# Reshaping a nanobody against a chorismate mutase, one step at a time

Some protein surfaces offer a binder one easy handle. This one offers a mixture. The target is chorismate mutase from the bacterium Sulfuricurvum, an enzyme that works in the pathway to aromatic amino acids; the sequence shown may be a single domain of it. At the site discussed here, nonpolar side chains such as Trp91, Leu92 and Ile84 sit close to charged ones such as Arg46, Glu96 and Lys98. A binder has to cover the greasy part without leaving the charges unanswered.

The target: MTSLPDIRSAIDKIDSKIIALIADRRSLVLSAAPFKDSPVGETGVRVPERITSMLLSIRLQADEKGLDPDFMEKLFSELIEHSIGLEHEEWLSLAENK

The binder is a nanobody, a single antibody domain that mostly reaches its target through three loops, CDR1, CDR2 and CDR3. Residues are numbered straight along each chain as shown.

The starting binder: QVQLVESGGGLVQAGGTLKLSCAASGSSESILPEAWYRQAPGKQRELVASIITDGYTNYADSVKGRFTISKDNAENTLYLRMNSLKPEDTAVYYCKAAITVGGRRLAYWGQGTQVTVSS

Here is the predicted structure of the unmutated complex.
């Protein structure tokens, strides 16, 4: 039997999984910092061309699954912007004091 | 030799405004400061704001909406405009640059400038 409490419990479990995936994504983002040689550019912390490509892919996937592409782009834009800031901070922190 | 020199600190009343500057000088023209950190007595140095060379900015939650980081590439100068200052913003403020040379990432720090916010 499905009830409102059962549905709420299932949503809570999904939210926990989403949070875990965001944490995994964060770990991967931070793991990329040692391989970057500049703040911006193809091998840099911020790669504008890759951001554009990621957001386009996110919109296409959202549309395929019947989700609002504008909403999904906004959501992932916030996640990507947050992630770039974290990676930049990590990139700076890996520098040896001179 | 790369040198980073902060200026613009001082004593200000709560609610006030200060603008910090960090000038980079020396034999290396490619090194630009990219971040402001601060350290209050007895606390760890913390990131305040950072800016990537193409203008992307990031801020600590405690300063969002109040502080603005910017830079002037022609003058190799990094700025931090601090509005609506609070006593908890009291700290020594440092600018930082980092570069990659020969596969090694090197950090350069300024000497720091004191900001004191009185109630």
């Amino acid at each position: 039997m499905t009830s409102l409490p059962d549905i709420r419990s299932a949503i809570d479990k999904i939210d926990s999984k989403i949070i875990a995936l965001i944490a995994d994504r964060r770990s991967l983002v931070l793991s990329a910092a040692p391989f970057k040689d500049s703040p911006v550019g193809e091998t840099g912390v911020r790669v504008p061309e890759r951001i554009t490509s990621m957001l386009l892919s996110i919109r296409l996937q959202a549309d395929e699954k019947g989700l609002d592409p504008d909403f999904m782009e906004k959501l992932f834009s916030e996640l990507i912007e947050h992630s770039i800031g974290l990676e930049h901070e990590e990139w700076l922190s890996l520098a040896e004091n001179k | 030799q790369v040198q980073l020199v902060e200026s613009g600190g001082g004593l200000v009343q709560a609610g006030g405004t200060l603008k910090l500057s960090c000038a980079a000088s020396g034999s290396s023209e490619s090194i630009l400061p990219e971040a402001w950190y601060r350290q209050a007595p007895g606390k760890q140095r913390e990131l305040v704001a950072s800016i990537i060379t193409d203008g992307y900015t990031n801020y600590a939650d405690s300063v969002k909406g109040r502080f603005t980081i910017s830079k002037d590439n022609a003058e190799n100068t990094l700025y931090l405009r601090m509005n609506s200052l609070k006593p908890e913003d009291t700290a020594v403020y440092y600018c930082k640059a980092a570069i990659t040379v020969g596969g090694r990432r090197l950090a350069y720090w300024g000497q720091g400038t004191q900001v004191t916010v009185s109630s």

Every structure here, and every gain, loss or lack of change, is a computer's estimate and not a laboratory measurement. The starting binder has no reliably predicted placement on the target, so at first there are no trustworthy contacts to reason from. Each step is compared with the working design, meaning the best design so far.

## 1. p.Leu32Met

Does the p.Leu32Met variant, changed in CDR1, weaken or strengthen the association of the binder with the target?

It weakens it, by prediction. Both side chains are nonpolar and similar in size, but methionine is unbranched, more flexible and carries a sulfur. Neither version is placed reliably on the target, so contacts can't explain the loss. The working design keeps Leu32.

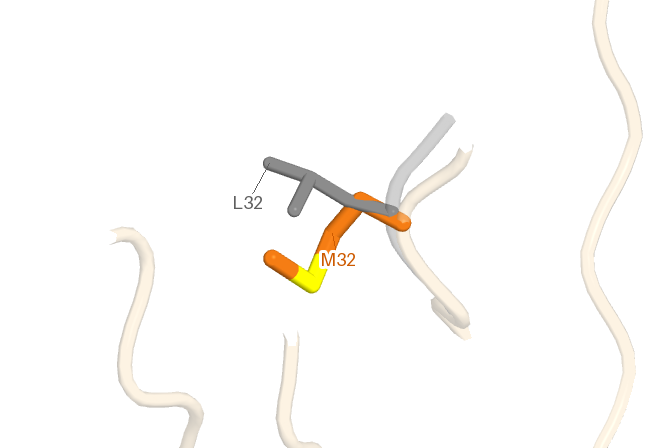
Close-up of p.Leu32Met, with the old side chain in gray and the new one in orange; no target residue, which would be blue, is close enough to be drawn. Only one of the repeated predictions is pictured each time, with dashes for its possible hydrogen bonds; some don't hold up in repeat predictions, and the text doesn't count them.

## 2. p.Thr53Asn and p.Leu106Tyr

What is the expected affinity change for the variant with p.Thr53Asn in CDR2 and p.Leu106Tyr in CDR3?

A decrease. Asparagine replaces threonine's methyl and hydroxyl with an amide, while tyrosine replaces a compact nonpolar side chain with a large aromatic one bearing a hydroxyl. The two mutations arrive together, so the predicted loss can't be assigned to either, and no dependable contacts exist before or after. Both are dropped.

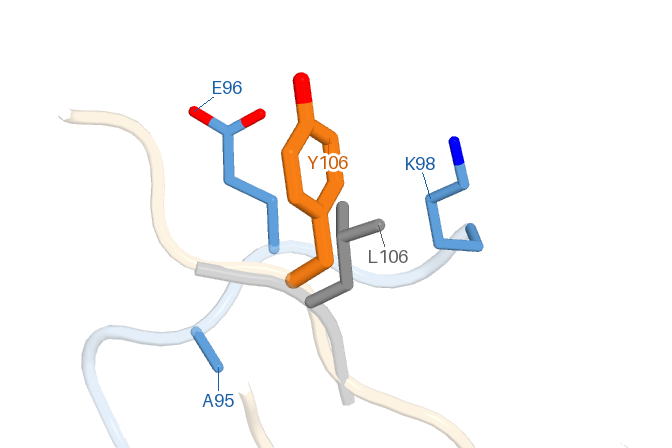
Close-up of p.Leu106Tyr with the target's Ala95, Glu96 and Lys98.

## 3. p.Asn58Tyr

Would you be so kind as to tell me whether the p.Asn58Tyr variant, changed in CDR2, binds the target more tightly or more loosely than the working design does?

More loosely, unfortunately, according to the prediction. The mutation trades a small polar amide for a broad aromatic ring with a hydroxyl. That adds surface for contact, but it also needs room. With no reliable placement for either version, the cause stays open. Asn58 remains.

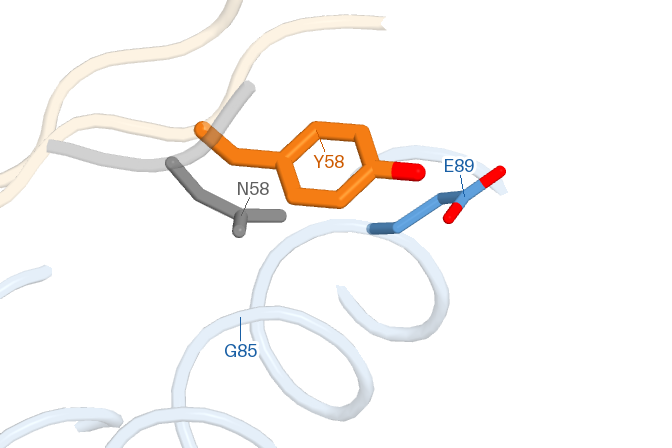
Close-up of p.Asn58Tyr with the target's Gly85 and Glu89.

## 4. p.Thr53Ala

I'd be very thankful if you could tell me whether the p.Thr53Ala variant, changed in CDR2, loses or gains affinity relative to the working design.

It is predicted to lose affinity. Alanine removes threonine's hydroxyl, and with it any hydrogen bond that group could make, and leaves a smaller side chain. Whether Thr53 uses its hydroxyl at the target can't be read from the models, which give no dependable contacts. Thr53 stays.

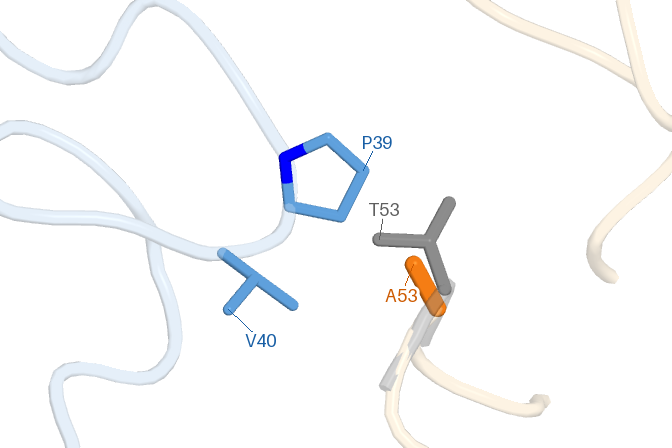
Close-up of p.Thr53Ala with the target's Pro39 and Val40.

## 5. p.Tyr108Trp

Is binding predicted to be better after p.Tyr108Trp, in CDR3, or not?

Not. It's worse. Both side chains are aromatic, but tryptophan is bulkier and has a ring nitrogen in place of tyrosine's hydroxyl. Keeping the aromatic character is evidently not enough here, though the models can't show whether size or the lost hydroxyl matters. The working design is still the starting binder.

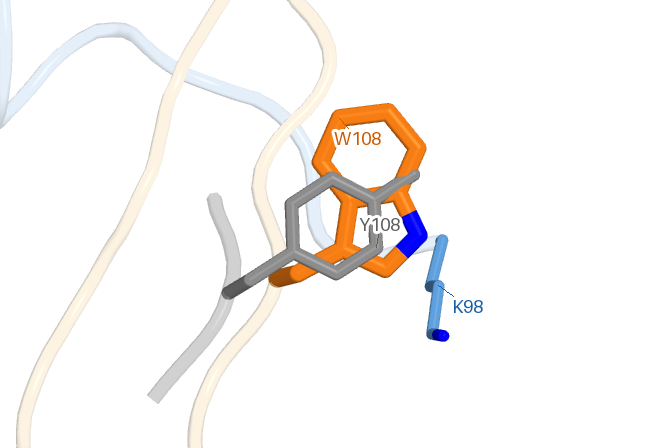
Close-up of p.Tyr108Trp with the target's Lys98.

## 6. p.Ile51His and p.Ala107Arg

Say what p.Ile51His, in CDR2, and p.Ala107Arg, in CDR3, do together to the interaction with the target.

They are expected to loosen it. Histidine puts a polar ring where a nonpolar side chain was, and arginine puts a long, positively charged side chain where there was only a methyl group. Either change could disturb a loop or its surroundings, but the pair doesn't separate them, and neither design has a dependable placement. Neither mutation is carried forward.

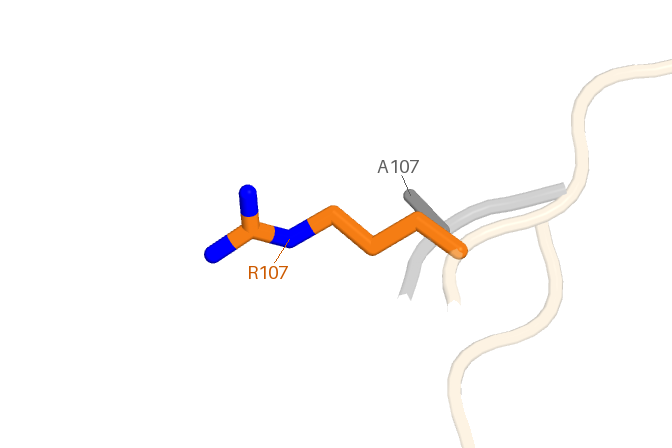
Close-up of p.Ala107Arg, with the old binder laid onto the new pose; no target residue is close enough to be drawn.

## 7. p.Thr53Ser

Does the p.Thr53Ser variant, changed in CDR2, weaken or strengthen the association with the target?

The prediction is that it weakens it. Serine keeps the hydroxyl and loses only the methyl group, so this is a gentle change. Alanine and, in a pair, asparagine also came out worse here. Threonine's combination of methyl and hydroxyl may therefore suit the loop, but no reliable contact confirms it. Thr53 stays again.

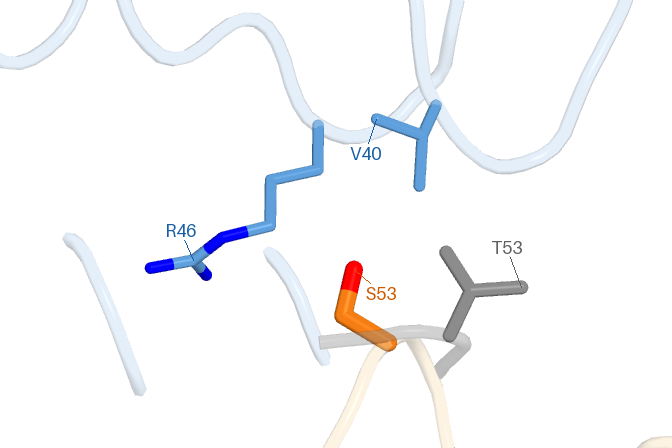
Close-up of p.Thr53Ser, with the old binder laid onto the new pose, and the target's Val40 and Arg46.

## 8. p.Ala98Val

What is the expected affinity change for the p.Ala98Val variant, altered in CDR3?

An increase. The binder now has a placement that shows contacts, with Val98 resting against the target's Trp91, Leu92 and Ala95. What Ala98 did before is unknown, because the earlier placement wasn't reliable. A likely reason for the gain is that valine offers more nonpolar surface than alanine to a nonpolar patch. Val98 joins the working design.

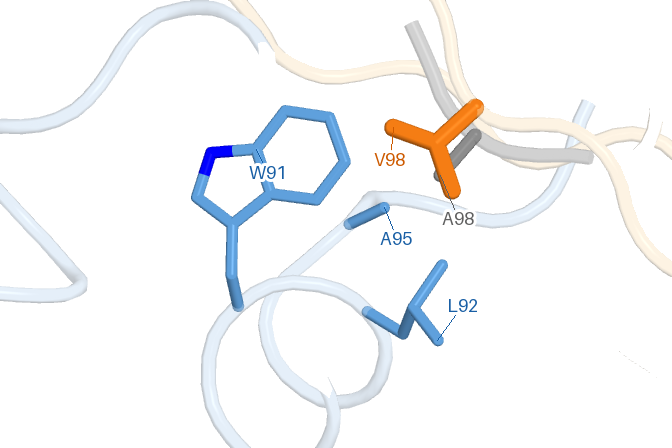
Close-up of p.Ala98Val with the target's Trp91, Leu92 and Ala95.

## 9. p.Asp54Glu

Would you be so kind as to tell me whether the p.Asp54Glu variant, changed in CDR2, binds more tightly or more loosely than the working design, which now carries Val98?

More loosely, the prediction says. Glutamate has the same negative charge as aspartate on a side chain one carbon longer. Asp54 makes no lasting contact with the target, and the glutamate version loses its dependable placement altogether. The contacts therefore offer no explanation. Asp54 is kept.

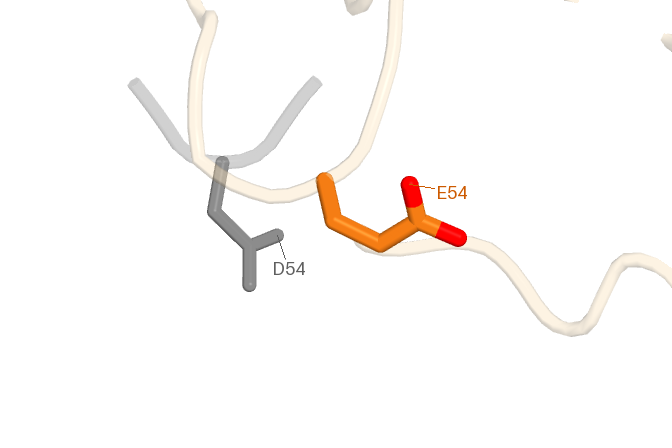
Close-up of p.Asp54Glu; no target residue is close enough to be drawn.

## 10. p.Ala35Leu and p.Tyr108Arg

I'd be very thankful if you could tell me whether the variant with p.Ala35Leu in CDR1 and p.Tyr108Arg in CDR3 loses or gains affinity relative to the working design.

It loses affinity, and by a large predicted margin. In the working design Ala35 only grazes the target's Leu92, while Tyr108 lies against the target's Lys98. The new version has no dependable placement. Arginine would bring a positive charge towards the positive Lys98, which may contribute, but the bulkier Leu35 could matter as much. Both mutations are set aside.

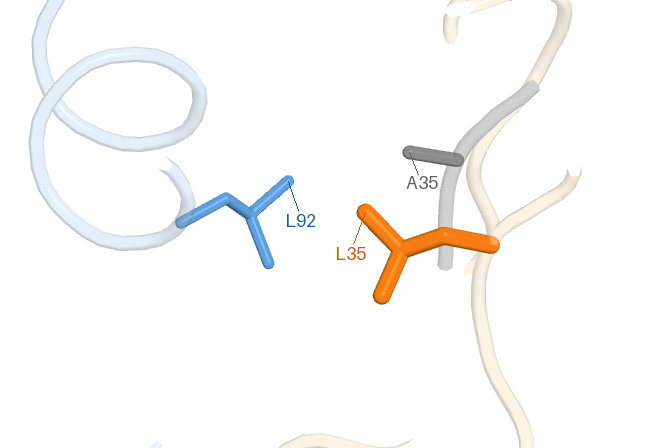
Close-up of p.Ala35Leu with the target's Leu92.

## 11. p.Ala35Gly and p.Arg104Tyr

Is predicted binding better after p.Ala35Gly, in CDR1, and p.Arg104Tyr, in CDR3, or not?

Not. It's far worse. Arg104 forms a salt bridge with the target's Glu96, and tyrosine, being uncharged, can't replace it. That is a plausible source of the loss. Still, glycine also removes Ala35's slight touch on Leu92 and can loosen the chain, so the share of each is unknown. The working design keeps Ala35 and Arg104.

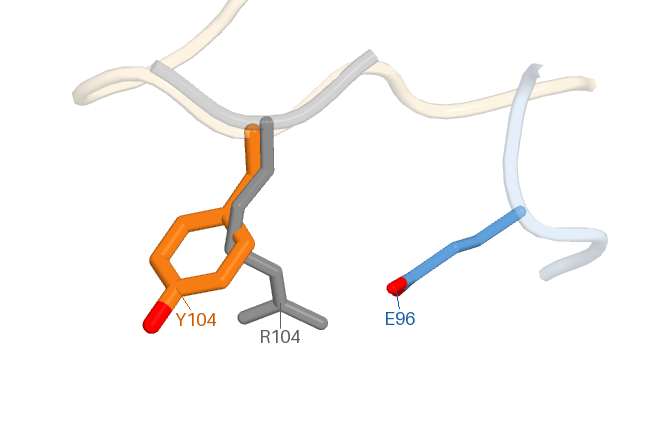
Close-up of p.Arg104Tyr with the target's Glu96.

## 12. p.Pro33Ala and p.Asn58Tyr

Say what p.Pro33Ala, in CDR1, and p.Asn58Tyr, in CDR2, do together to the interaction with the target.

They tighten it, and the predicted gain is large. Asn58 had hydrogen-bonded to the target's Glu89 and to the backbone of Gly85. Tyr58 gives those up, hydrogen-bonds to Arg46 instead, and spreads over Ile84, Gly85 and His88. Pro33 had no lasting contact; Ala33 lightly meets His88, Trp91 and Leu92.

Nearby, the binder's Leu32 gains contact with Pro39 and Trp91, and its Leu47 with Leu92, while Glu34 loses a hydrogen bond to His88. The broader, less polar contact may explain the gain, but the pair shares the credit. Tyrosine at 58 alone did worse in the starting binder, so its value seems to depend on its surroundings. Both mutations are carried forward.

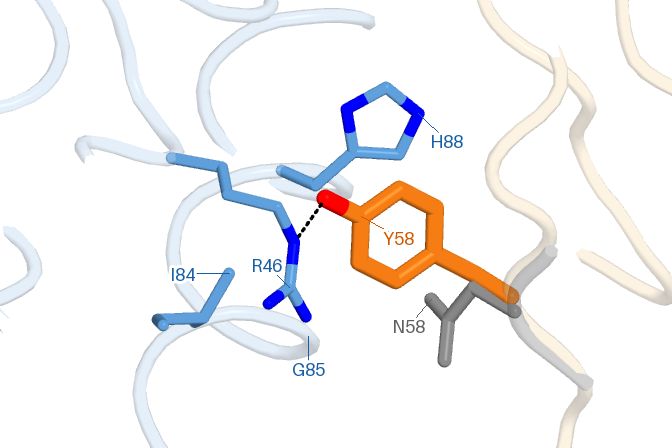
Close-up of p.Asn58Tyr, with the old binder laid onto the new pose, and the target's Arg46, Ile84, Gly85 and His88.

## 13. p.Leu32Ile

Does the p.Leu32Ile variant, changed in CDR1, weaken or strengthen the association with the target?

It weakens it, in the model's estimate. Isoleucine has the same atoms as leucine, branched closer to the backbone, and it still touches the target's Pro39 and Trp91. The differences lie elsewhere: Tyr58 loses its hydrogen bond to Arg46, and Val98 loses contact with Trp91. The altered shape may be disturbing its neighbors. Leu32 stays.

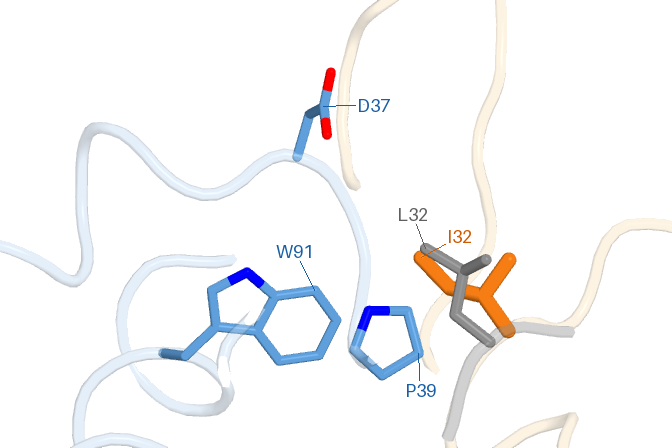
Close-up of p.Leu32Ile with the target's Asp37, Pro39 and Trp91.

## 14. p.Ile52Val and p.Asp54Glu

What is the expected affinity change for the variant with p.Ile52Val and p.Asp54Glu, both in CDR2?

An increase. The contacts hardly account for it. Ile52 touches the target's Pro39 and Val40, and the smaller Val52 keeps only Pro39. Glu54 lies against Val40, as Asp54 did. Tyr56 gains contact with Val40 but loses a hydrogen bond to Arg46. p.Asp54Glu alone was predicted to hurt an earlier working design, so the benefit belongs to this pair in this setting. Both mutations enter the working design.

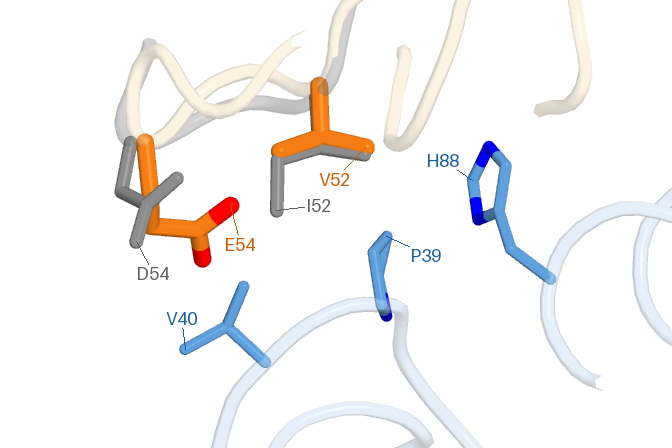
Close-up of p.Ile52Val and p.Asp54Glu with the target's Pro39, Val40 and His88.

## 15. p.Val52Leu and p.Arg105Lys

Would you be so kind as to tell me whether the variant with p.Val52Leu in CDR2 and p.Arg105Lys in CDR3 binds more tightly or more loosely than the working design?

Much more loosely, by prediction. Leu52 actually touches more of the target, reaching Pro39, Val40 and His88. But Glu54 loses Val40, and Tyr58 loses both Ile84 and its hydrogen bond to Arg46. At 105, arginine's side chain hydrogen-bonds to the backbone of Trp91, whereas lysine's turns to the backbone of Lys36. These losses may outweigh the added contact, though the pair hides which mutation costs more. Val52 and Arg105 remain.

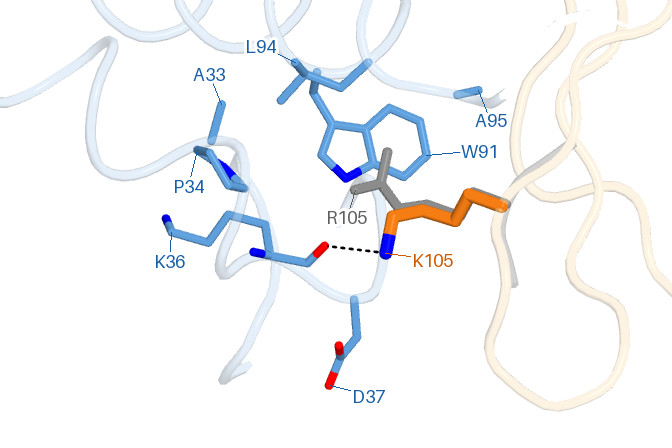
Close-up of p.Arg105Lys with target residues including Lys36, Asp37, Trp91 and Ala95.

## 16. p.Tyr58Asn

I'd be very thankful if you could tell me whether the p.Tyr58Asn variant, changed in CDR2, loses or gains affinity relative to the working design.

It is expected to lose affinity. Tyr58 hydrogen-bonds to the target's Arg46 and covers Ile84, Gly85 and His88; Asn58 keeps only a faint touch on Gly85. The smaller side chain probably can't cover the same surface. Since this mutation comes alone, it shows that tyrosine is favored over asparagine in this setting. Tyr58 stays.

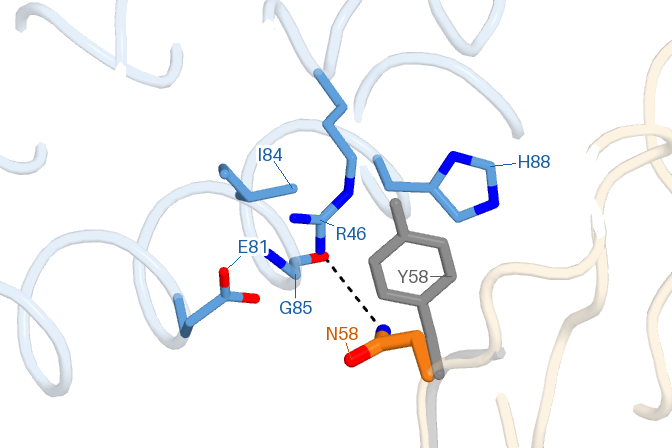
Close-up of p.Tyr58Asn with target residues including Arg46, Ile84, Gly85 and His88.

## 17. p.Tyr56Phe and p.Tyr58Arg

Is predicted binding better after p.Tyr56Phe and p.Tyr58Arg, both in CDR2, or not?

Not. It's far worse. Phe56 still touches the target's Val40 and Arg46, just as Tyr56 did. Arg58 keeps only Gly85, losing Ile84, His88 and the hydrogen bond to Arg46. Placing a positive charge near the positive Arg46 is a likely part of the problem, though the lost hydroxyl at 56 can't be ruled out. Neither mutation is kept.

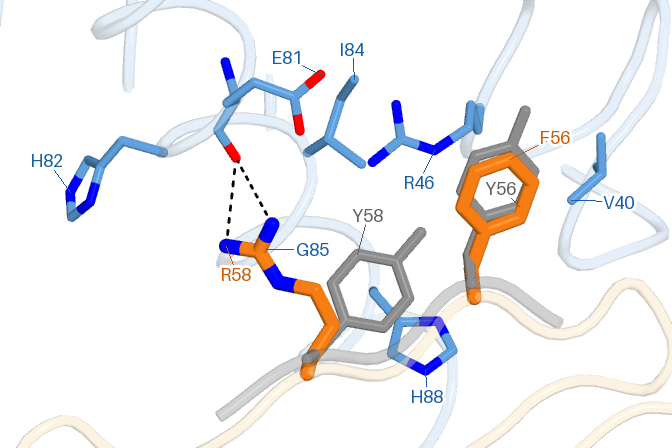
Close-up of p.Tyr56Phe and p.Tyr58Arg with target residues including Val40, Arg46, Ile84, Gly85 and His88.

## The best design

The best design is the one from step 14. It differs from the starting binder by p.Pro33Ala, p.Ile52Val, p.Asp54Glu, p.Asn58Tyr and p.Ala98Val. It is predicted to bind far better than the start, with a confidently modelled interface, but whether it really binds is unknown.

The best design's sequence: QVQLVESGGGLVQAGGTLKLSCAASGSSESILAEAWYRQAPGKQRELVASIVTEGYTYYADSVKGRFTISKDNAENTLYLRMNSLKPEDTAVYYCKAVITVGGRRLAYWGQGTQVTVSS

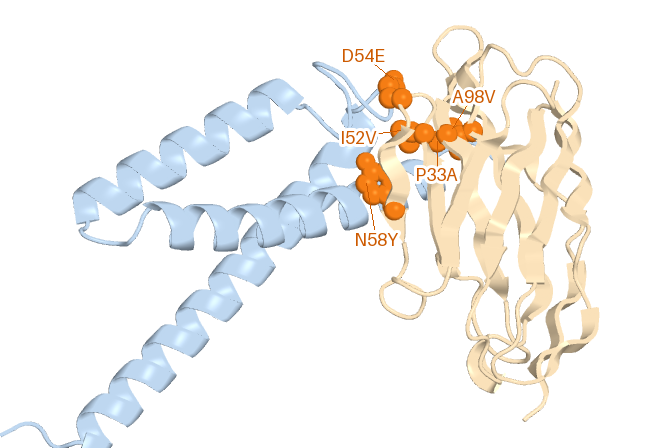
The whole final complex, with the target in pale blue, the binder in pale orange, and the side chains that differ from the start as orange spheres.

## What this target wants from a binder

The predictions favor a nonpolar core with polar and charged contacts around it. In the binder, Val98 meets the target's Trp91 and Ala95, and Leu32 meets Pro39 and Trp91. Position 32 looks particular about shape, since methionine and isoleucine each did worse alone. Leu47, never varied, adds contact with Leu92 and Glu89.

CDR2 wants a broad aromatic side chain that can also hydrogen-bond at 58, once the surroundings suit it. Asparagine is too small to cover that surface, and arginine is best avoided near Arg46. Val52 and Glu54 are favored as a pair, without proof that either helps alone. Thr53 is worth leaving in place, although no contact explains why.

In CDR3, positive charge helps where it faces Glu96, as Arg104 does, and looks risky beside Lys98, where Tyr108 sits. Arg105 reaches the backbone of Trp91, and Ala107 pairs through its own backbone with Glu96 and Lys98, so a small side chain there is a sensible default. The evidence against changing 104, 105 and 107 comes only from paired mutations, as it does for Ala35, so those lessons are tentative.

The broader lesson is that a mutation's predicted value depends on its setting. Tyrosine at 58 and glutamate at 54 both did worse alone, then belonged to pairs that did better in a later design.